Q: The target is the HigA family addiction module antidote protein from Treponema sp.: MSGATFPSPGEILRKQFMNTRGISIYRLAKDSGIPATRVSGILRGQRKINAESALRLARYFGNDPEYWLGIQNRYDLAEERRRLTDALSKIRSVS

The starting minibinder is: SLEDIIRRAENSSDDDLSDSAQRRLIRILRDGRDNGTIDRLLRENGGMTLEEVVADYVLDQLDDDDDFDDEDIAAVLAFLEDVFANQ

Computed backbone of the complex, before any changes:
Amino acid sequence: MSGATFPSPGEILRKQFMNTRGISIYRLAKDSGIPATRVSGILRGQRKINAESALRLARYFGNDPEYWLGIQNRYDLAEERRRLTDALSKIRSVS
Amino acid sequence: SLEDIIRRAENSSDDDLSDSAQRRLIRILRDGRDNGTIDRLLRENGGMTLEEVVADYVLDQLDDDDDFDDEDIAAVLAFLEDVFANQ
Repeated sequence: MSGATFPSPGEILRKQFMNTRGISIYRLAKDSGIPATRVSGILRGQRKINAESALRLARYFGNDPEYWLGIQNRYDLAEERRRLTDALSKIRSVS
Repeated sequence: SLEDIIRRAENSSDDDLSDSAQRRLIRILRDGRDNGTIDRLLRENGGMTLEEVVADYVLDQLDDDDDFDDEDIAAVLAFLEDVFANQ
């Protein structure tokens, strides 16, 4: 059974930022300068939000770039923690 | 209108867009018109213009096409933007 899910950055961007405002991929790409194929890739879960995209999204939506990097980090950690549970249990902390 | 967008796409040329990519774009637009998908997307996305809906629909169709890399898709969207600019 998979662990608790954290929504992907693409799901958050689509549902919480774009759909609520009626913003298309075309409009977001045009006004933010993020290439349309990269916006689509983020939404489809094929590309990560990198630092440049985070800065551009934050400027466009009026929030902090750390918000975007933070949701990406939380998603990535949730996915890797689930995958690596056994391996991580074998590592002893150095103190 | 969608008919105007299709007519302009059919009657335009672009040195940076291959004939095959232009034909694929026109088929995407005609299919989306004929099967009612673009009209449905307009109804579902009341905050978007026709041009925005069309551009997103074309992008979605080309993202699923293994023959089109990111550079090809960018060229199609740039061509489509020029078609929109004659409104």

A: All structures and binding outcomes here are computed predictions, not assay results.

Q: Should I expect G47K/D56M to boost binding?

A: No, expect a steep decline, with no reliable binding mode. The binder's loop residue G47 only grazes target G22, but D56, in helix 4, lies against target S24 and I25 and hydrogen-bonds to the backbone of I25 and Y26. Methionine cannot replace those bonds, a plausible cause.

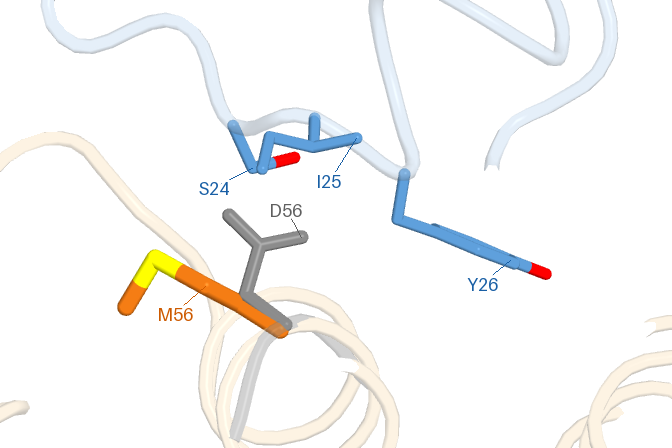
D56M overlaid on the parent's pose, with the old side chain gray, the new one orange, and target S24, I25 and Y26 blue. Dashes in these pictures mark polar contacts in a single prediction; a bond that most other predictions lack is treated as absent in the text.

Q: Is D56L/L59Q something I'd regret ordering, binding-wise?

A: Probably; predicted binding gets far worse, and the pose is uncertain. Leucine cannot hydrogen-bond like D56, while glutamine puts a polar group where L59 meets target I25, A36 and S40. Either could hurt.

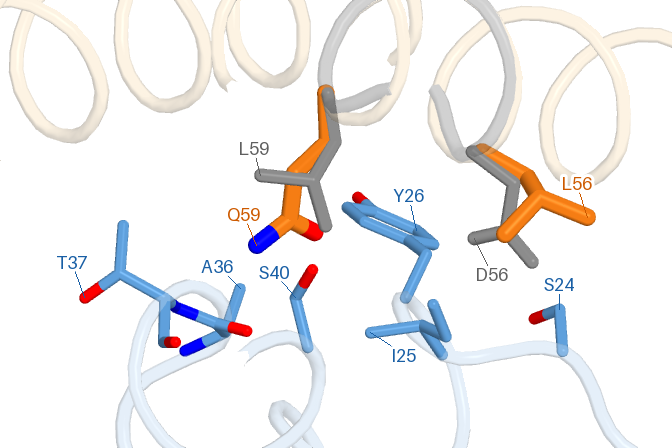
D56L/L59Q overlaid on the parent's pose, near target S24–Y26, A36 and S40.

Q: Explain what M48Q/D63E does to binding.

A: It enhances predicted binding, and this mutant becomes the parent. In the loop, Q48 keeps methionine's contact with target S24 but leaves G22. In helix 4, E63 retains the hydrogen bond to target S40 and salt bridge to R44. Its longer reach may suit them, though the contacts don't explain the gain.

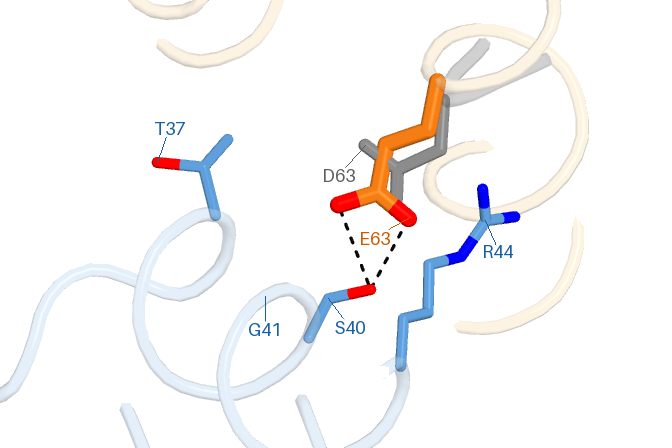
D63E beside target S40 and R44.

Q: Should I expect Q48A/D70E to boost binding?

A: No, a large decline is likely. A48 loses target S24. In helix 5, E70 keeps the salt bridge to target R47 but leaves T37, so charge alone seems insufficient. Binder E52's contact with target S24 and binder E81's salt bridge to target K30 also vanish.

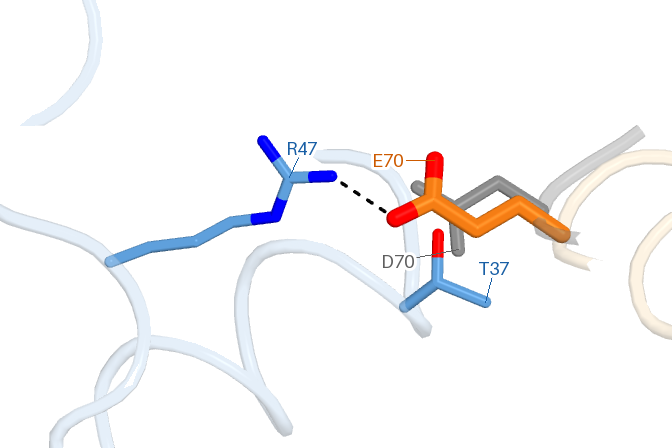
D70E with target T37 and R47.

Q: Would I regret ordering A55G/E81S?

A: Not really; predicted binding is about unchanged, so the parent stays. Glycine gives up most of A55's contact with target Y26, and S81 trades the K30 salt bridge for a hydrogen bond. Binder E51 newly engages target Y26 and K30, perhaps offsetting these and other losses.

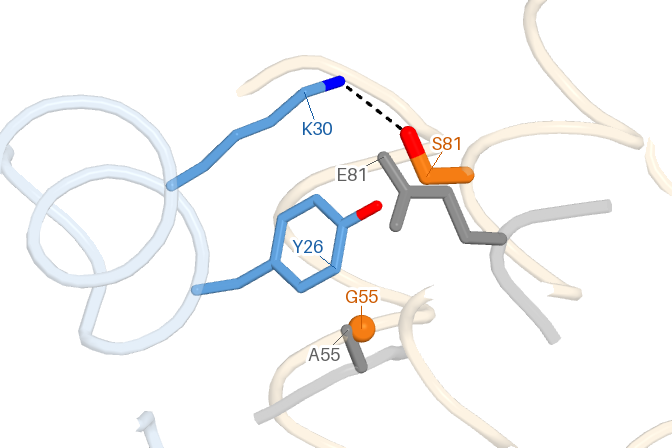
A55G/E81S with target Y26 and K30.

Q: What does Q22H/E52D do to binding?

A: It leaves predicted binding about the same. Binder position 22, in helix 2, has no lasting target contact either way. In helix 4, the shorter D52 leaves target Y26 but keeps S24 and the R27 salt bridge, which may be what matters.

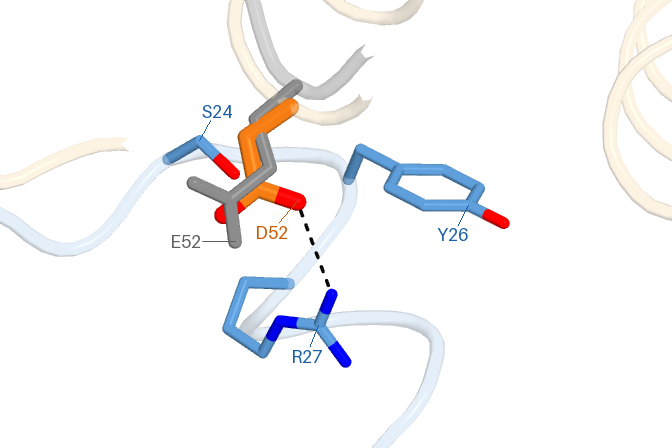
E52D with target S24, Y26 and R27.

Q: Should I expect a boost from E63D/I73V?

A: No, expect a decline. D63 still binds target S40 and R44, and V73, in helix 5, still touches T37. Both side chains are shorter and may fit less snugly, but their unchanged partners leave the cause open.

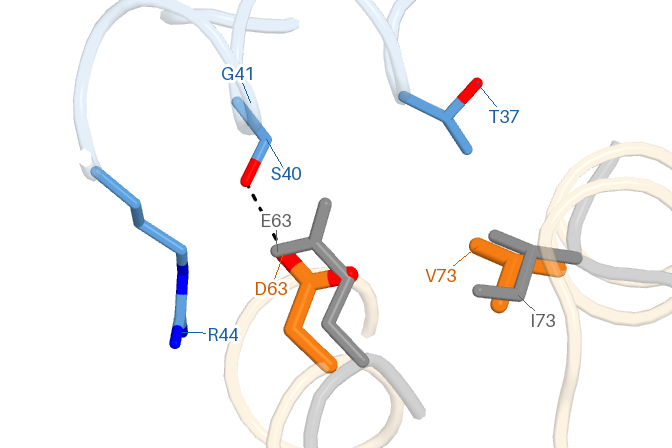
E63D/I73V with target T37, S40 and R44.

Q: Is Q48L/D70M an order I'd regret?

A: Probably; predicted binding gets much worse. L48 still meets target S24, and binder E52 gains a hydrogen bond there. Uncharged M70 touches target R47 but loses the salt bridge and T37. Both mutants replacing D70 fare badly, which implicates it, although both also replace Q48.

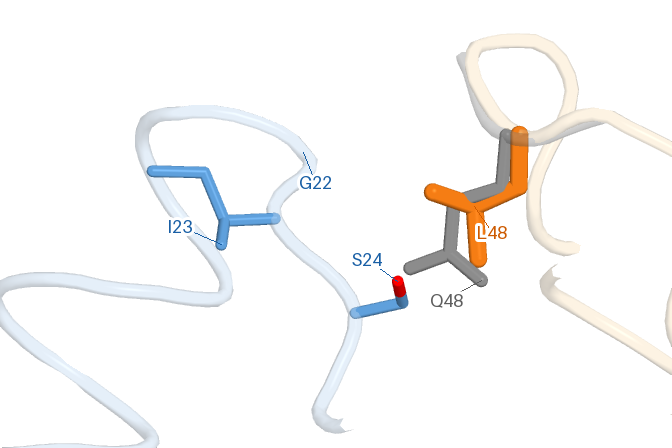
Q48L beside target G22, I23 and S24.

Q: Explain how D56P/D64Y affects binding.

A: It severely impairs predicted binding, leaving no dependable pose. Proline removes D56's hydrogen bonds to the target backbone and may distort helix 4. Tyrosine cannot form D64's salt bridge with target R44.

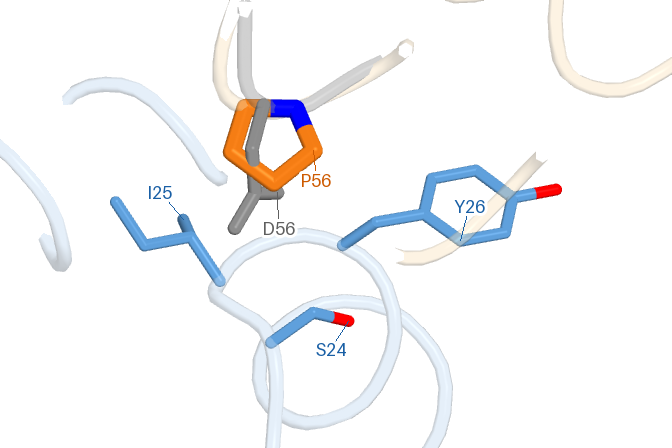
D56P overlaid on the parent's pose, by target S24, I25 and Y26.

Q: Should I expect D64E/E81R to boost binding?

A: No, expect little change. E64 loses target R44, while R81 loses the K30 salt bridge and only brushes Y26. Binder F84 also leaves target Y26, as binder E51 gains a hydrogen bond to it. Both salt bridges look dispensable.

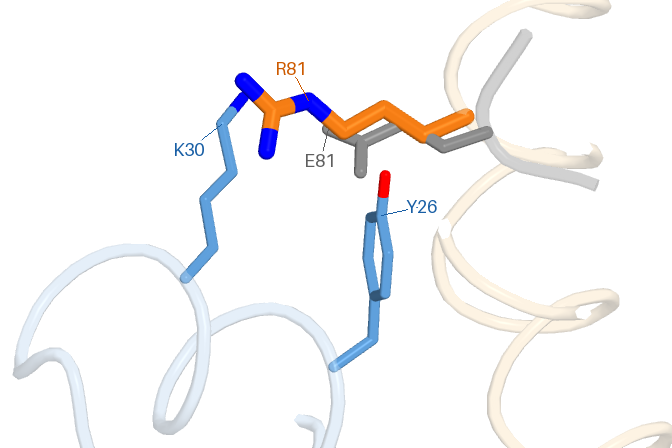
E81R near target Y26 and K30.

Q: Would I regret ordering G47R/E81T?

A: No, it improves predicted binding and becomes the parent. Where glycine offered almost nothing, the binder's R47 hydrogen-bonds to the backbone of target N19 and T20 and lies along R21 and G22. Arginine suits the exposed carbonyls at such a helix end. T81 swaps target K30 for a hydrogen bond to Y26, and binder L59 leaves S40. Either substitution could supply the gain.

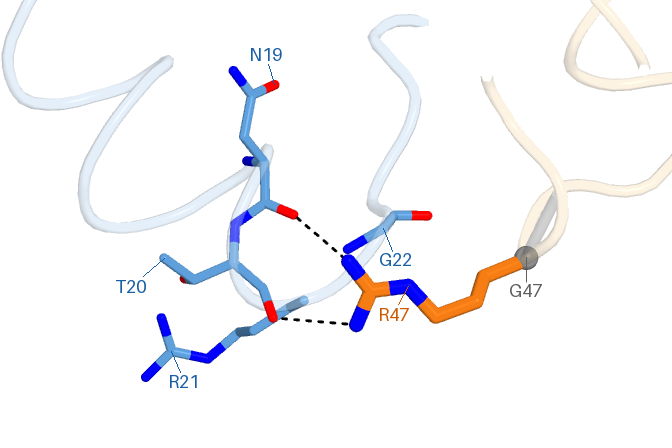
G47R with target N19, T20, R21 and G22.

Q: Explain what Q48M/E52D does to binding.

A: It leaves predicted binding roughly unchanged. M48 regains target G22 alongside S24, and D52 keeps the R27 salt bridge, while binder D64 loses R44. Restoring methionine at little apparent cost hints that D63E drove the earlier M48Q/D63E gain.

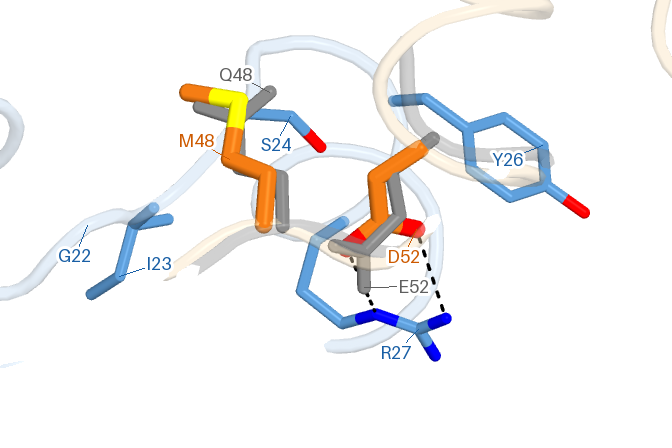
Q48M/E52D with target G22, S24 and R27.

Q: Should I expect A55V/L59F to strengthen binding?

A: No, expect a sharp decline and no trustworthy pose. Binder A55 sits against target Y26, and L59 against I25 and A36. Both replacements are hydrophobic but bulkier, and may crowd helix 4 away from the target.

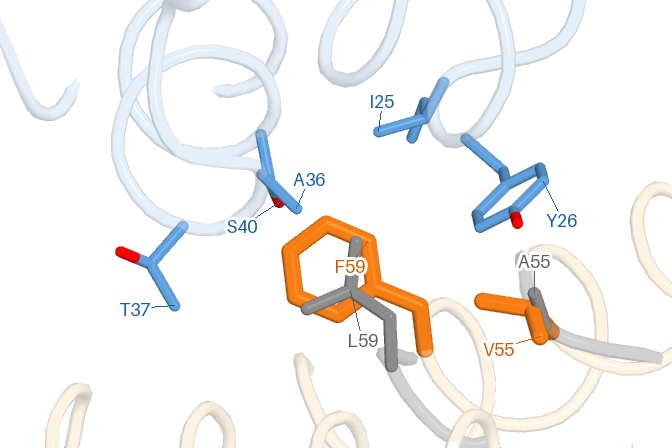
A55V/L59F with target I25, Y26 and A36.

Q: Is R47P/E52D something I'd regret ordering?

A: Not really; predicted binding holds about level. D52 again keeps its salt bridge to target R27, and binder D64 loses R44. P47 touches target G22 but lacks arginine's hydrogen bonds, so those seem inessential, and T81 may have contributed to the earlier gain.

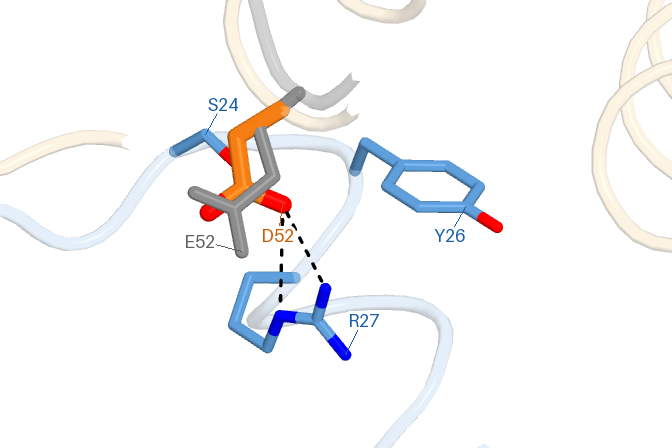
E52D beside target S24, Y26 and R27.

Q: What does R47S/D56W do to binding?

A: It greatly impairs predicted binding, and no convincing pose emerges. Serine lacks the reach of the binder's arginine, but proline was tolerated there. The likelier cause is bulky tryptophan replacing D56 against the backbone of target I25 and Y26.

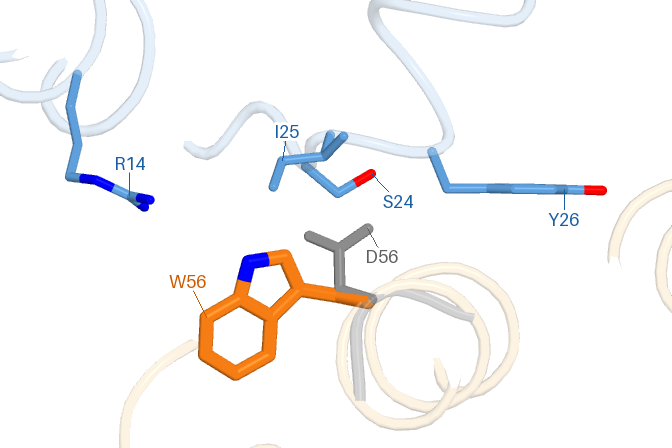
D56W overlaid on the parent's pose, among target R14, S24, I25 and Y26.

Q: Should I expect S20A/E52D to boost binding?

A: No, expect essentially no change. Binder position 20, in helix 2, makes no persistent contact as either residue. D52 preserves the pairing with target R27, and binder D64 again loses R44 without evident cost.

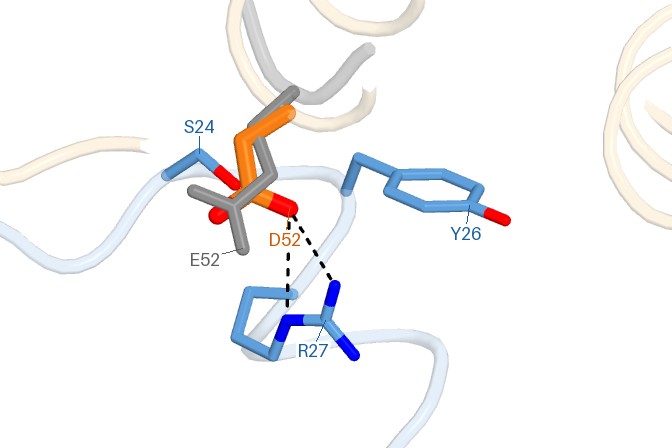
E52D shown with target S24, Y26 and R27.

Q: Would I regret ordering L59P/L77A?

A: Probably; predicted binding falls heavily, with no credible pose. Proline removes leucine's contact with target I25 and A36 and could kink helix 4. L77, in helix 5, only skims target A36, though alanine might loosen the binder's own packing.

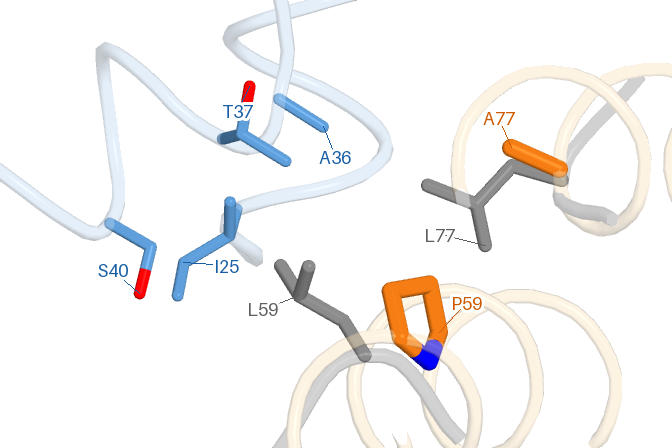
L59P/L77A overlaid on the parent's pose, near target I25, A36, T37 and S40.

Q: Explain what E52I/D56N does to binding.

A: It impairs predicted binding drastically, and the pose is unresolved. Isoleucine cannot form E52's salt bridge with target R27. Asparagine keeps D56's shape but not its charge, which probably suits the backbone NH groups at the start of the target's I25–R27 helix. Either loss could be responsible.

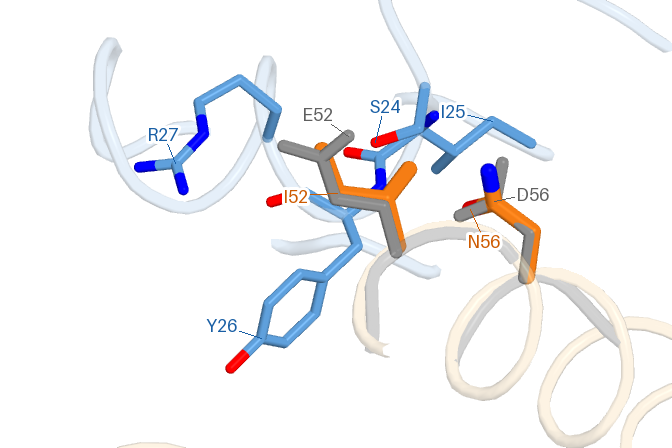
E52I/D56N overlaid on the parent's pose, by target S24 through R27.

Q: Which design comes out best overall?

A: The one carrying G47R/M48Q/D63E/E81T, predicted to bind far better than the start, with a confidently modelled interface: SLEDIIRRAENSSDDDLSDSAQRRLIRILRDGRDNGTIDRLLRENGRQTLEEVVADYVLDQLEDDDDFDDEDIAAVLAFLTDVFANQ

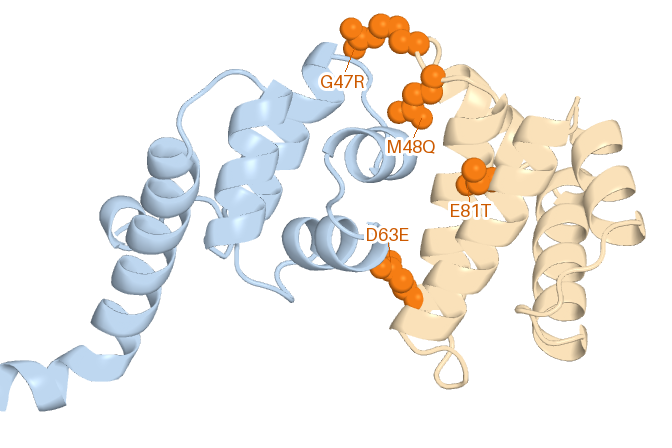
The final complex, with the target pale blue, the binder pale orange, and side chains differing from the start as orange spheres.

Q: What does this target want from a binder?

A: The predictions favor aspartate at binder position 56, against the backbone of target I25 and Y26, with a small residue at 55 and leucine at 59. They favor acids facing the target's arginines: glutamate or aspartate at 52 for R27, glutamate at 63 for R44 and S40, and aspartate at 70 for R47. Binder D70 and I73 also cover target T37.

At the edges, the best design has arginine at 47, glutamine at 48, and T81 and F84 against target Y26, though 47, 48, 64 and 81 all tolerate some variation. The predictions argue against replacing D56, L59 or D70, and against extra bulk or proline in the middle of helix 4. Because substitutions come in pairs, each single-position preference remains an inference.